# Fitting a minibinder to a rubrerythrin domain

The binder covers a mostly helical surface of a rubrerythrin diiron-binding domain-containing protein from Bacillales, where aromatic and aliphatic side chains lie among glutamines and charged residues.

Target sequence: MHYYAINNRGQQSVLSNQILKAINGEYTAIHCYGEIIQMAPSQKVREVVTEIRQDEIRHFETFSQVYQQLTGTQPQIEKQPSCPHSYVDAIKAAFIDEQETVDFYYDIASGTSDSTIQSAFKRAAADEQNHAVWFLYFLMGHQ

The starting minibinder, 64 residues long: VLTQSEIMERLLEKIRARPLGLPKSHKDIVKAVAADHPDDEDIQALARMSDSELARLLRAYLSQ

The two are predicted to dock like this:
């Protein structure tokens, strides 16, 4: 049996709302990074961003399972936001979003005593930090 | 006296202008630039900062 507060359906928690925001952020990243791959100016960018996007898919799946176990419901996915239209704007937005997400995921991990949730968000934060360095590298025109 | 924004703009210009190895951190990128510009006191100061502080400065500048 899980030690999540799975059956507190009448109570919305800060944690479940944070995880839902994380899920929607990952969903957006999966979509917009697919657009980056289509615009990629080189094979190197295409390969690296494909690997980054696979990390985002894994995060999305993990966070959705955690959300379902915590709340007993499926996460609501917002309509897709528009992605930046140019490669340079998309890479810049990706860098900014990845760096903001590092802080956000560490905040989620620090806000719970559930070791499974802590580990998932600490691992994801480390991934997002690595992604941010790659997006800065590409934003500066390297490839 | 340069503003922080002007210092960051100059840093990014120098990052763009040089070859880079595979990135390991924001700090490694800044240190590579600093090695090219030993007389640039502002760039040298940035290179002594932590990776997380550099990431914060870069994010702040690029969000303007």
């Amino acid at each position: 049996m899980h030690y999540y507060a799975i059956n507190n359906r009448g109570q919305q928690s800060v944690l479940s709302n944070q995880i839902l925001k994380a899920i929607n952020g990952e969903y957006t990243a999966i979509h917009c990074y697919g657009e980056i791959i289509q615009m990629a100016p080189s094979q190197k960018v295409r390969e690296v961003v494909t690997e980054i996007r696979q990390d985002e898919i894994r995060h999305f799946e993990t966070f959705s399972q955690v959300y379902q176990q915590l709340t007993g419901t499926q996460p609501q996915i917002e309509k897709q936001p528009s992605c930046p239209h140019s490669y340079v704007d998309a890479i810049k937005a990706a860098f900014i979003d990845e760096q903001e997400t590092v802080d956000f995921y560490y905040d989620i991990a620090s806000g719970t005593s559930d070791s499974t949730i802590q580990s998932a968000f600490k691992r994801a934060a480390a991934d997002e930090q690595n992604h941010a360095v790659w997006f800065l590298y590409f934003l500066m025109g390297h490839q | 006296v340069l503003t922080q924004s002007e210092i960051m703009e100059r840093l990014l210009e120098k990052i763009r202008a040089r070859p880079l190895g595979l990135p390991k951190s924001h700090k490694d990128i800044v240190k590579a630039v600093a090695a090219d510009h030993p007389d640039d006191e502002d760039i040298q100061a940035l290179a002594r900062m932590s990776d997380s502080e550099l990431a914060r400065l870069l994010r702040a500048y690029l969000s303007q």

The structures and binding effects described here may be plausible, but all are computed rather than measured. Each variant is compared with its parent, the best design up to that point.

## Helix 4 and the target's Phe95 to Gln99 stretch

Q: Binder Leu62, in helix 4, rests against target Lys92, Phe95, Ile96 and Leu139. What does L62V do?

A: The calculation strongly disfavors it and finds no reliable binding arrangement. Valine is shorter and branches near the backbone, so it probably cannot reach across this largely nonpolar patch.

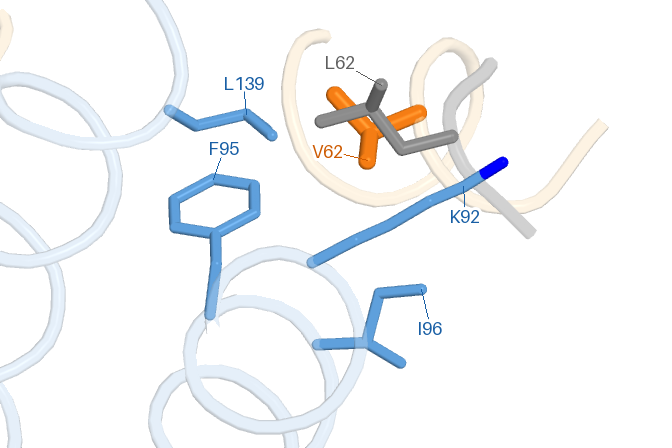
L62V, with the old side chain gray, the new one orange, and target Lys92, Phe95, Ile96 and Leu139 blue. In every panel, a dashed line is a polar contact in that particular model; a bond that most other predictions lack is treated as absent in the text.

Q: On the same helix, Ala55 grazes target Gln99. How does A55T fare?

A: It is expected to reduce affinity greatly. The binder can no longer be placed with confidence, perhaps because threonine's branched side chain needs more room than this spot offers.

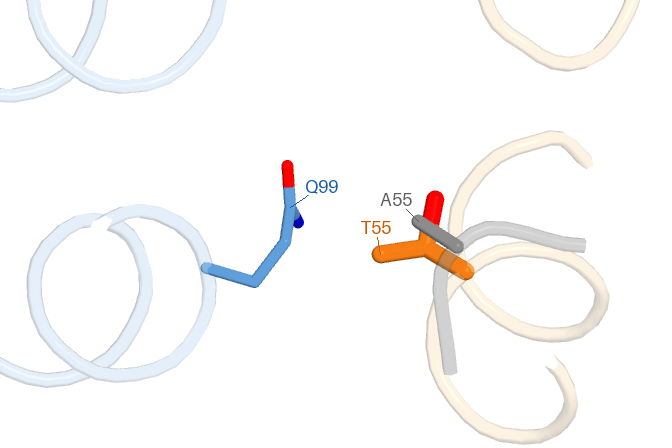
A55T beside target Gln99.

## Helix 1, helix 2 and the loop between them

Q: Binder Arg16, in helix 1, lies against target Met140. What follows from R16A?

A: The edit is disfavored by the calculation. Alanine still meets Met140, and binder Leu22 settles onto target Trp134, but binder Asp51 and Arg59 lose their hydrogen bonds to target Gln129 and the Gln99 backbone, respectively. Arginine's long side chain may help set how the whole binder sits.

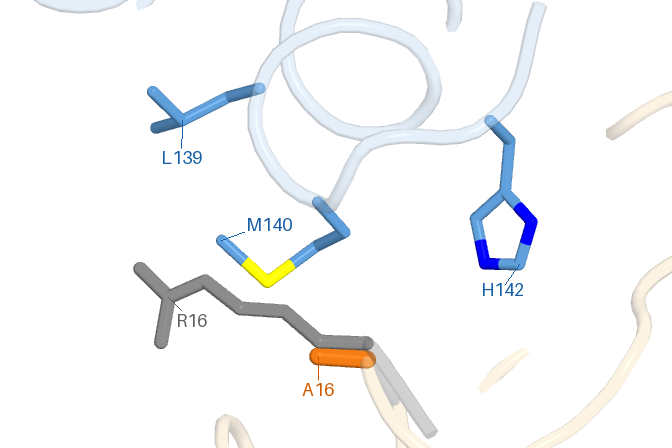
R16A with target Leu139, Met140 and His142.

Q: Binder His26, in helix 2, contacts target Phe95 and Val133 and hydrogen-bonds to Gln99 and Gln129. What is the effect of H26L?

A: A large drop in affinity is expected, and no dependable complex emerges. Leucine cannot form side-chain hydrogen bonds, which probably leaves the glutamines without a partner.

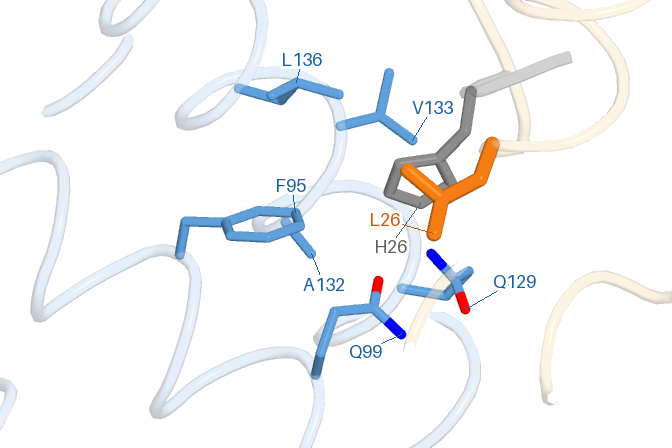
H26L among target Phe95, Gln99, Gln129 and Val133.

Q: Leu22, in the binder's loop, only brushes target Lys44 and Trp134. How does L22E compare?

A: It is strongly favored by the calculation and becomes the parent. Glu22 forms a salt bridge with Lys44 and lies against Trp134. Glutamate seems to suit both neighbors, offering a charge to the lysine and methylene groups to the ring.

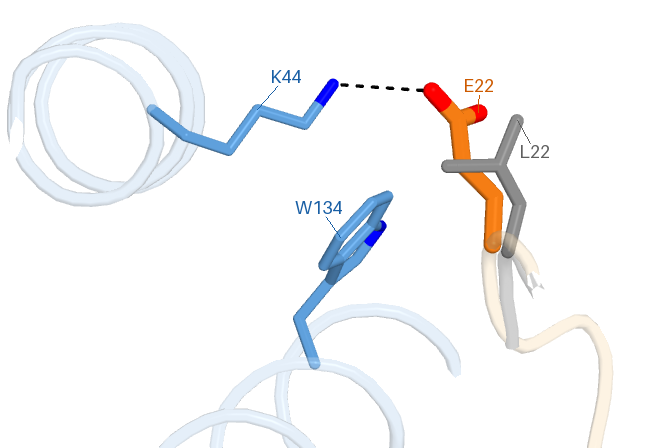
L22E with target Lys44 and Trp134.

Q: Binder Ile15, in helix 1, touches target Met140 and makes a backbone hydrogen bond to His142. What happens with its isomer, in I15L?

A: The calculation strongly disfavors this variant. Those contacts persist, and binder Ile29 now reaches target Leu136, so the contacts do not explain the result.

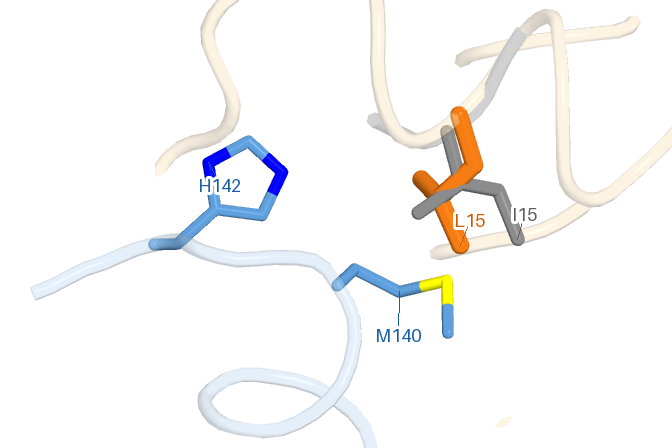
I15L beside target Met140 and His142.

## Helix 4 and the loop before it

Q: In the current parent, Leu62 sits against target Phe95 and Leu139. What does L62F bring?

A: Predicted affinity is about unchanged, and the parent keeps leucine. The ring also reaches target Lys92, Ile96 and Met140, while binder Arg59 loses its hydrogen bond to the target's Gln99 backbone. Taken with L62V, this suggests that leucine's reach is needed and that extra bulk adds little.

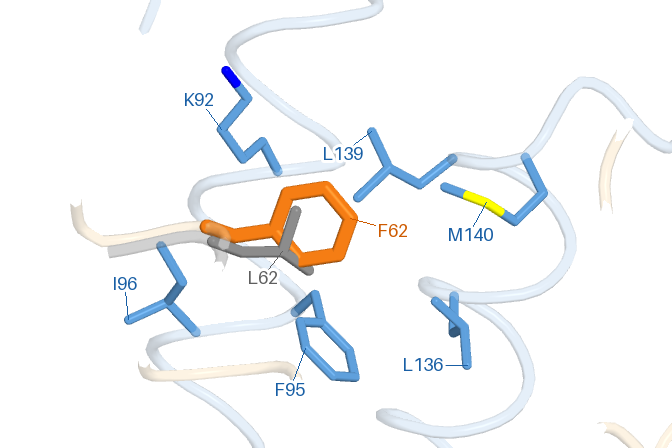
L62F among target Lys92, Phe95, Ile96, Leu139 and Met140.

Q: Binder Met49, in a loop, has no lasting contact with the target. How does M49K fare?

A: It is expected to enhance affinity and is carried forward. Lysine makes no lasting contact either, and binder Arg59 loses its hydrogen bond to the target's Gln99 backbone. The contacts leave the gain unexplained, though a charged residue may suit this loop better.

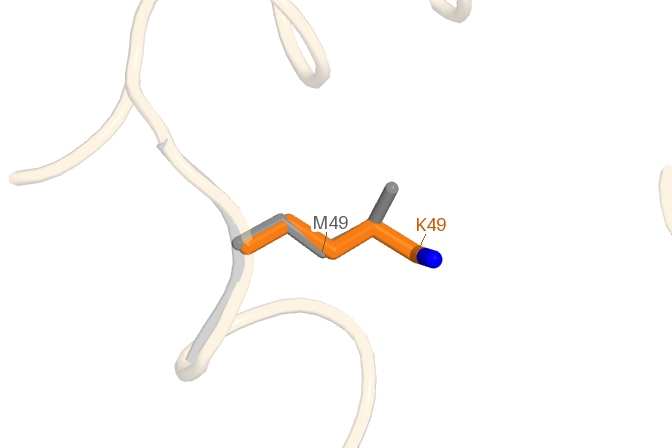
M49K, with no target residue near enough to draw.

## Around the target's Gln129 and Met140

Q: Binder His26 now touches target Phe95, Val133 and Leu136, still hydrogen-bonding to Gln99 and Gln129. What does H26R do?

A: It is heavily disfavored by the calculation, which yields no trustworthy placement. Arginine can donate hydrogen bonds but is long and charged. Since leucine also fares badly, the site probably needs histidine's combination of compact shape and polarity.

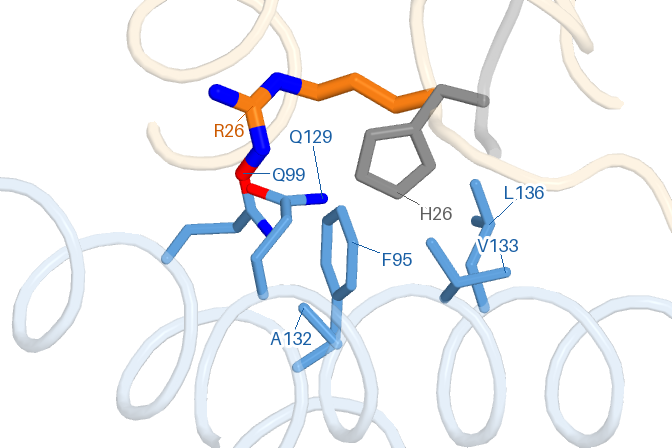
H26R among target Phe95, Gln99, Gln129, Val133 and Leu136.

Q: Binder Leu12, in helix 1, leans on target Met140. What comes of L12M?

A: Affinity is expected to fall sharply. The Met140 contact remains, so no lost partner accounts for this. Methionine's more flexible chain may cost more to hold in place.

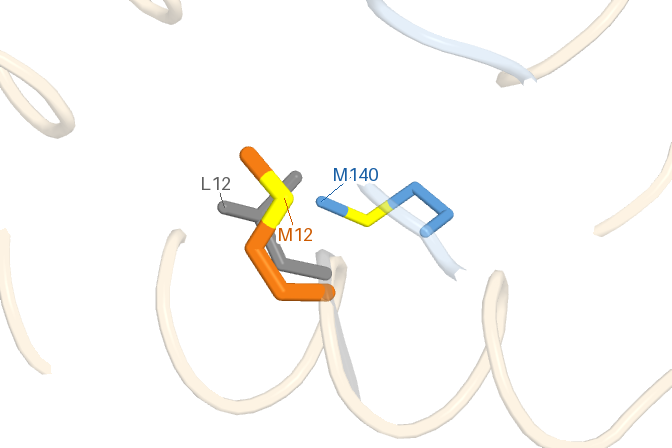
L12M beside target Met140.

Q: Binder Arg16 still lies against target Met140. How does R16Y compare?

A: The calculation disfavors it by a wide margin, and the binding arrangement becomes uncertain. A rigid ring may fit poorly where arginine offers both length and flexibility.

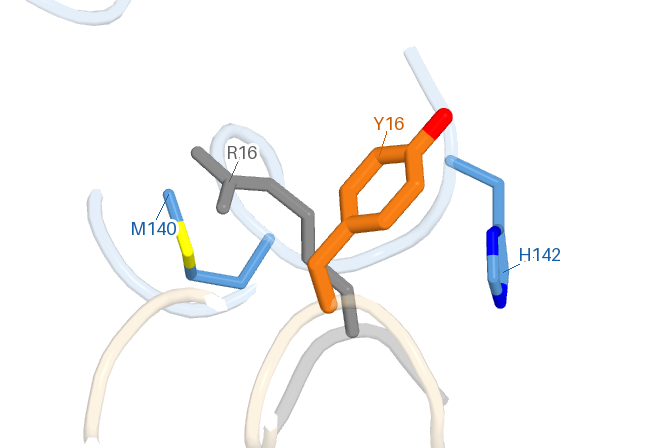
R16Y with target Met140 and His142.

## Around the target's Gln99 and His142

Q: Binder Ala55 now rests against target Gln99. What is the effect of A55G?

A: This edit is favored by the calculation and joins the parent. Glycine only skims Gln99, while binder Leu58 gains contact with target Leu136. Glycine usually destabilizes helices, but this result and A55T together suggest that less bulk lets helix 4 sit better against the target.

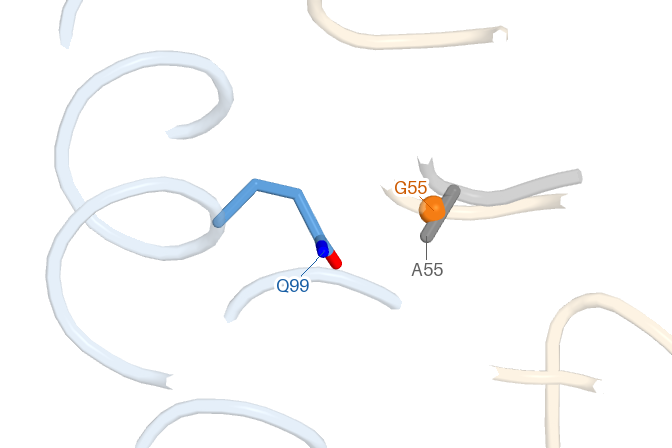
A55G beside target Gln99.

Q: With Lys49 and Gly55 in the parent, Ile15 retains its contact with target Met140 and its backbone hydrogen bond to His142. What does I15L do in this setting?

A: It is expected to reduce affinity, though less severely than before. Leucine keeps those contacts, but binder Arg18 loses its backbone hydrogen bond to target His142. The two results suggest that isoleucine's particular shape matters.

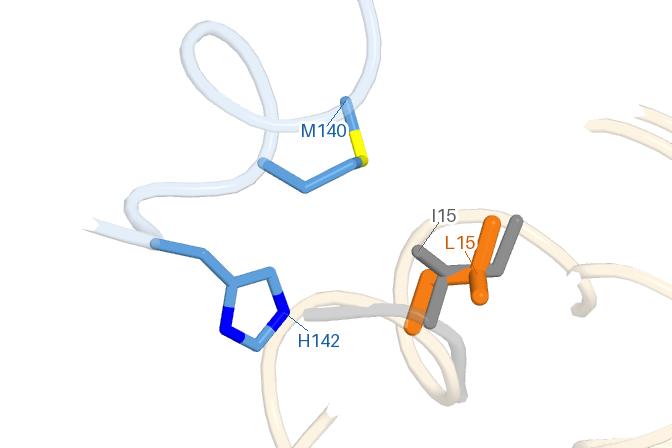
I15L in this parent, with target Met140 and His142.

## The charged residues of helix 4

Q: Binder Arg56 forms a salt bridge with target Asp103. What follows from R56N?

A: The calculation shows no real preference, so arginine stays. Asparagine hardly reaches Asp103, suggesting that the salt bridge contributes little, as is common for ion pairs exposed to water.

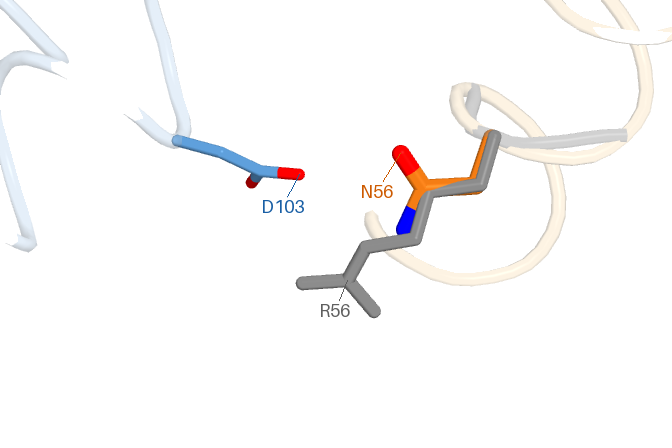
R56N beside target Asp103.

Q: Binder Asp51 now makes only glancing contact with target Gln129. How does D51E fare?

A: Expected affinity stays about level, and the edit is not kept. The longer glutamate lies against Gln129, but that contact apparently adds little.

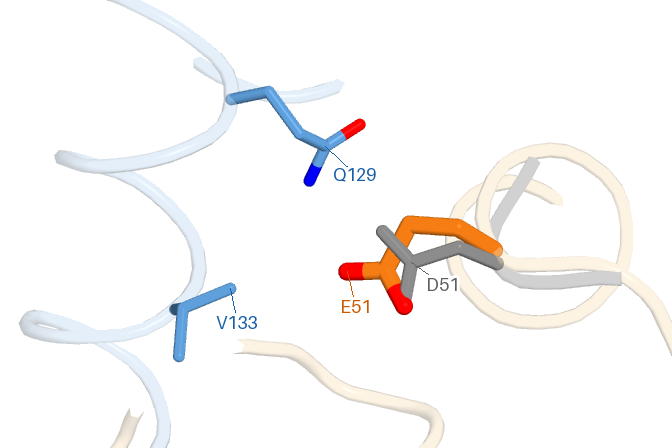
D51E with target Gln129 and Val133.

## Where helix 1 meets the loop

Q: Binder Arg18, in the loop, makes a backbone hydrogen bond to target His142. What does R18Q do?

A: It is neither favored nor disfavored by the calculation, and the parent stands. Glutamine only brushes His142, and binder Leu20 loses its packing against target Tyr137. These contacts seem dispensable here.

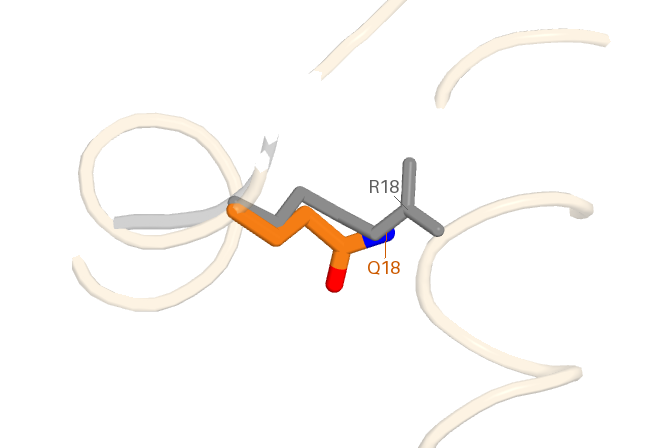
R18Q, with no target residue near enough to draw.

Q: Binder Arg16 contacts target Met140 from within helix 1. What happens with R16P?

A: It is expected to reduce affinity greatly. Proline leaves Met140 and just grazes target His142. Binder Ile15 and Arg18 lose their backbone hydrogen bonds to His142, while binder Gly21 gains one to target Tyr137. Proline lacks both arginine's reach and an amide hydrogen, and probably distorts the helix.

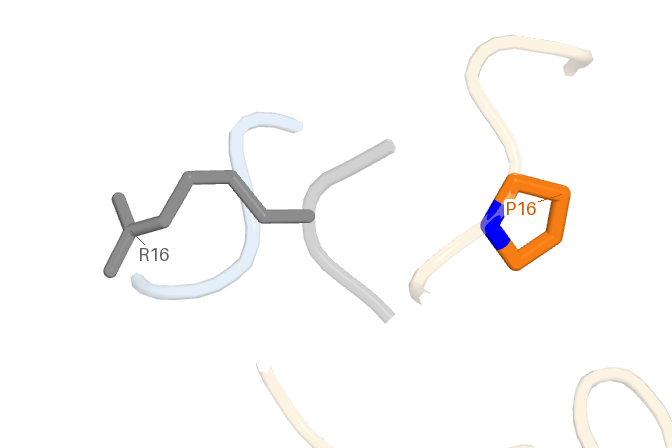
R16P, with the old binder laid onto the new pose and no target residue near enough to draw.

## The whole interface

The best design carries L22E, M49K and A55G. The calculation strongly favors it over the start and predicts its interface with confidence.

Final sequence: VLTQSEIMERLLEKIRARPLGEPKSHKDIVKAVAADHPDDEDIQALARKSDSELGRLLRAYLSQ

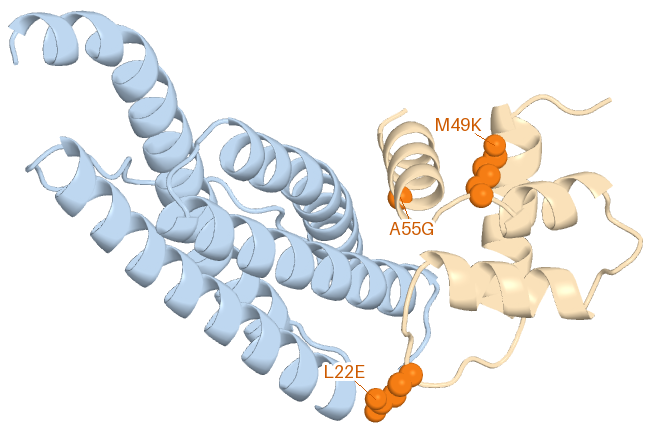
The final complex, with the target pale blue, the binder pale orange, and the edits L22E, M49K and A55G as orange spheres.

The predictions favor a binder that covers the target's nonpolar surface while satisfying the polar groups within and beside it. Binder His26 does both, lying against target Phe95, Val133 and Leu136 while hydrogen-bonding to Gln99 and Gln129. Binder Leu12, Ile15 and Arg16 gather around target Met140. In the binder's loop, Leu20 and Pro23 cover target Tyr137, and an acidic residue at 22 pairs with target Lys44 beside Trp134.

Along helix 4, the predictions favor minimal bulk at 55 and a nonpolar side chain with at least leucine's reach at 62, with binder Leu58 and Arg59 also lying against the target. Lysine is preferred to methionine at binder position 49, while 18, 51 and 56 tolerate the edits tried. The calculations argue against replacing binder His26 or Arg16, enlarging 55, shortening 62, or treating similar nonpolar residues as interchangeable at 12 and 15.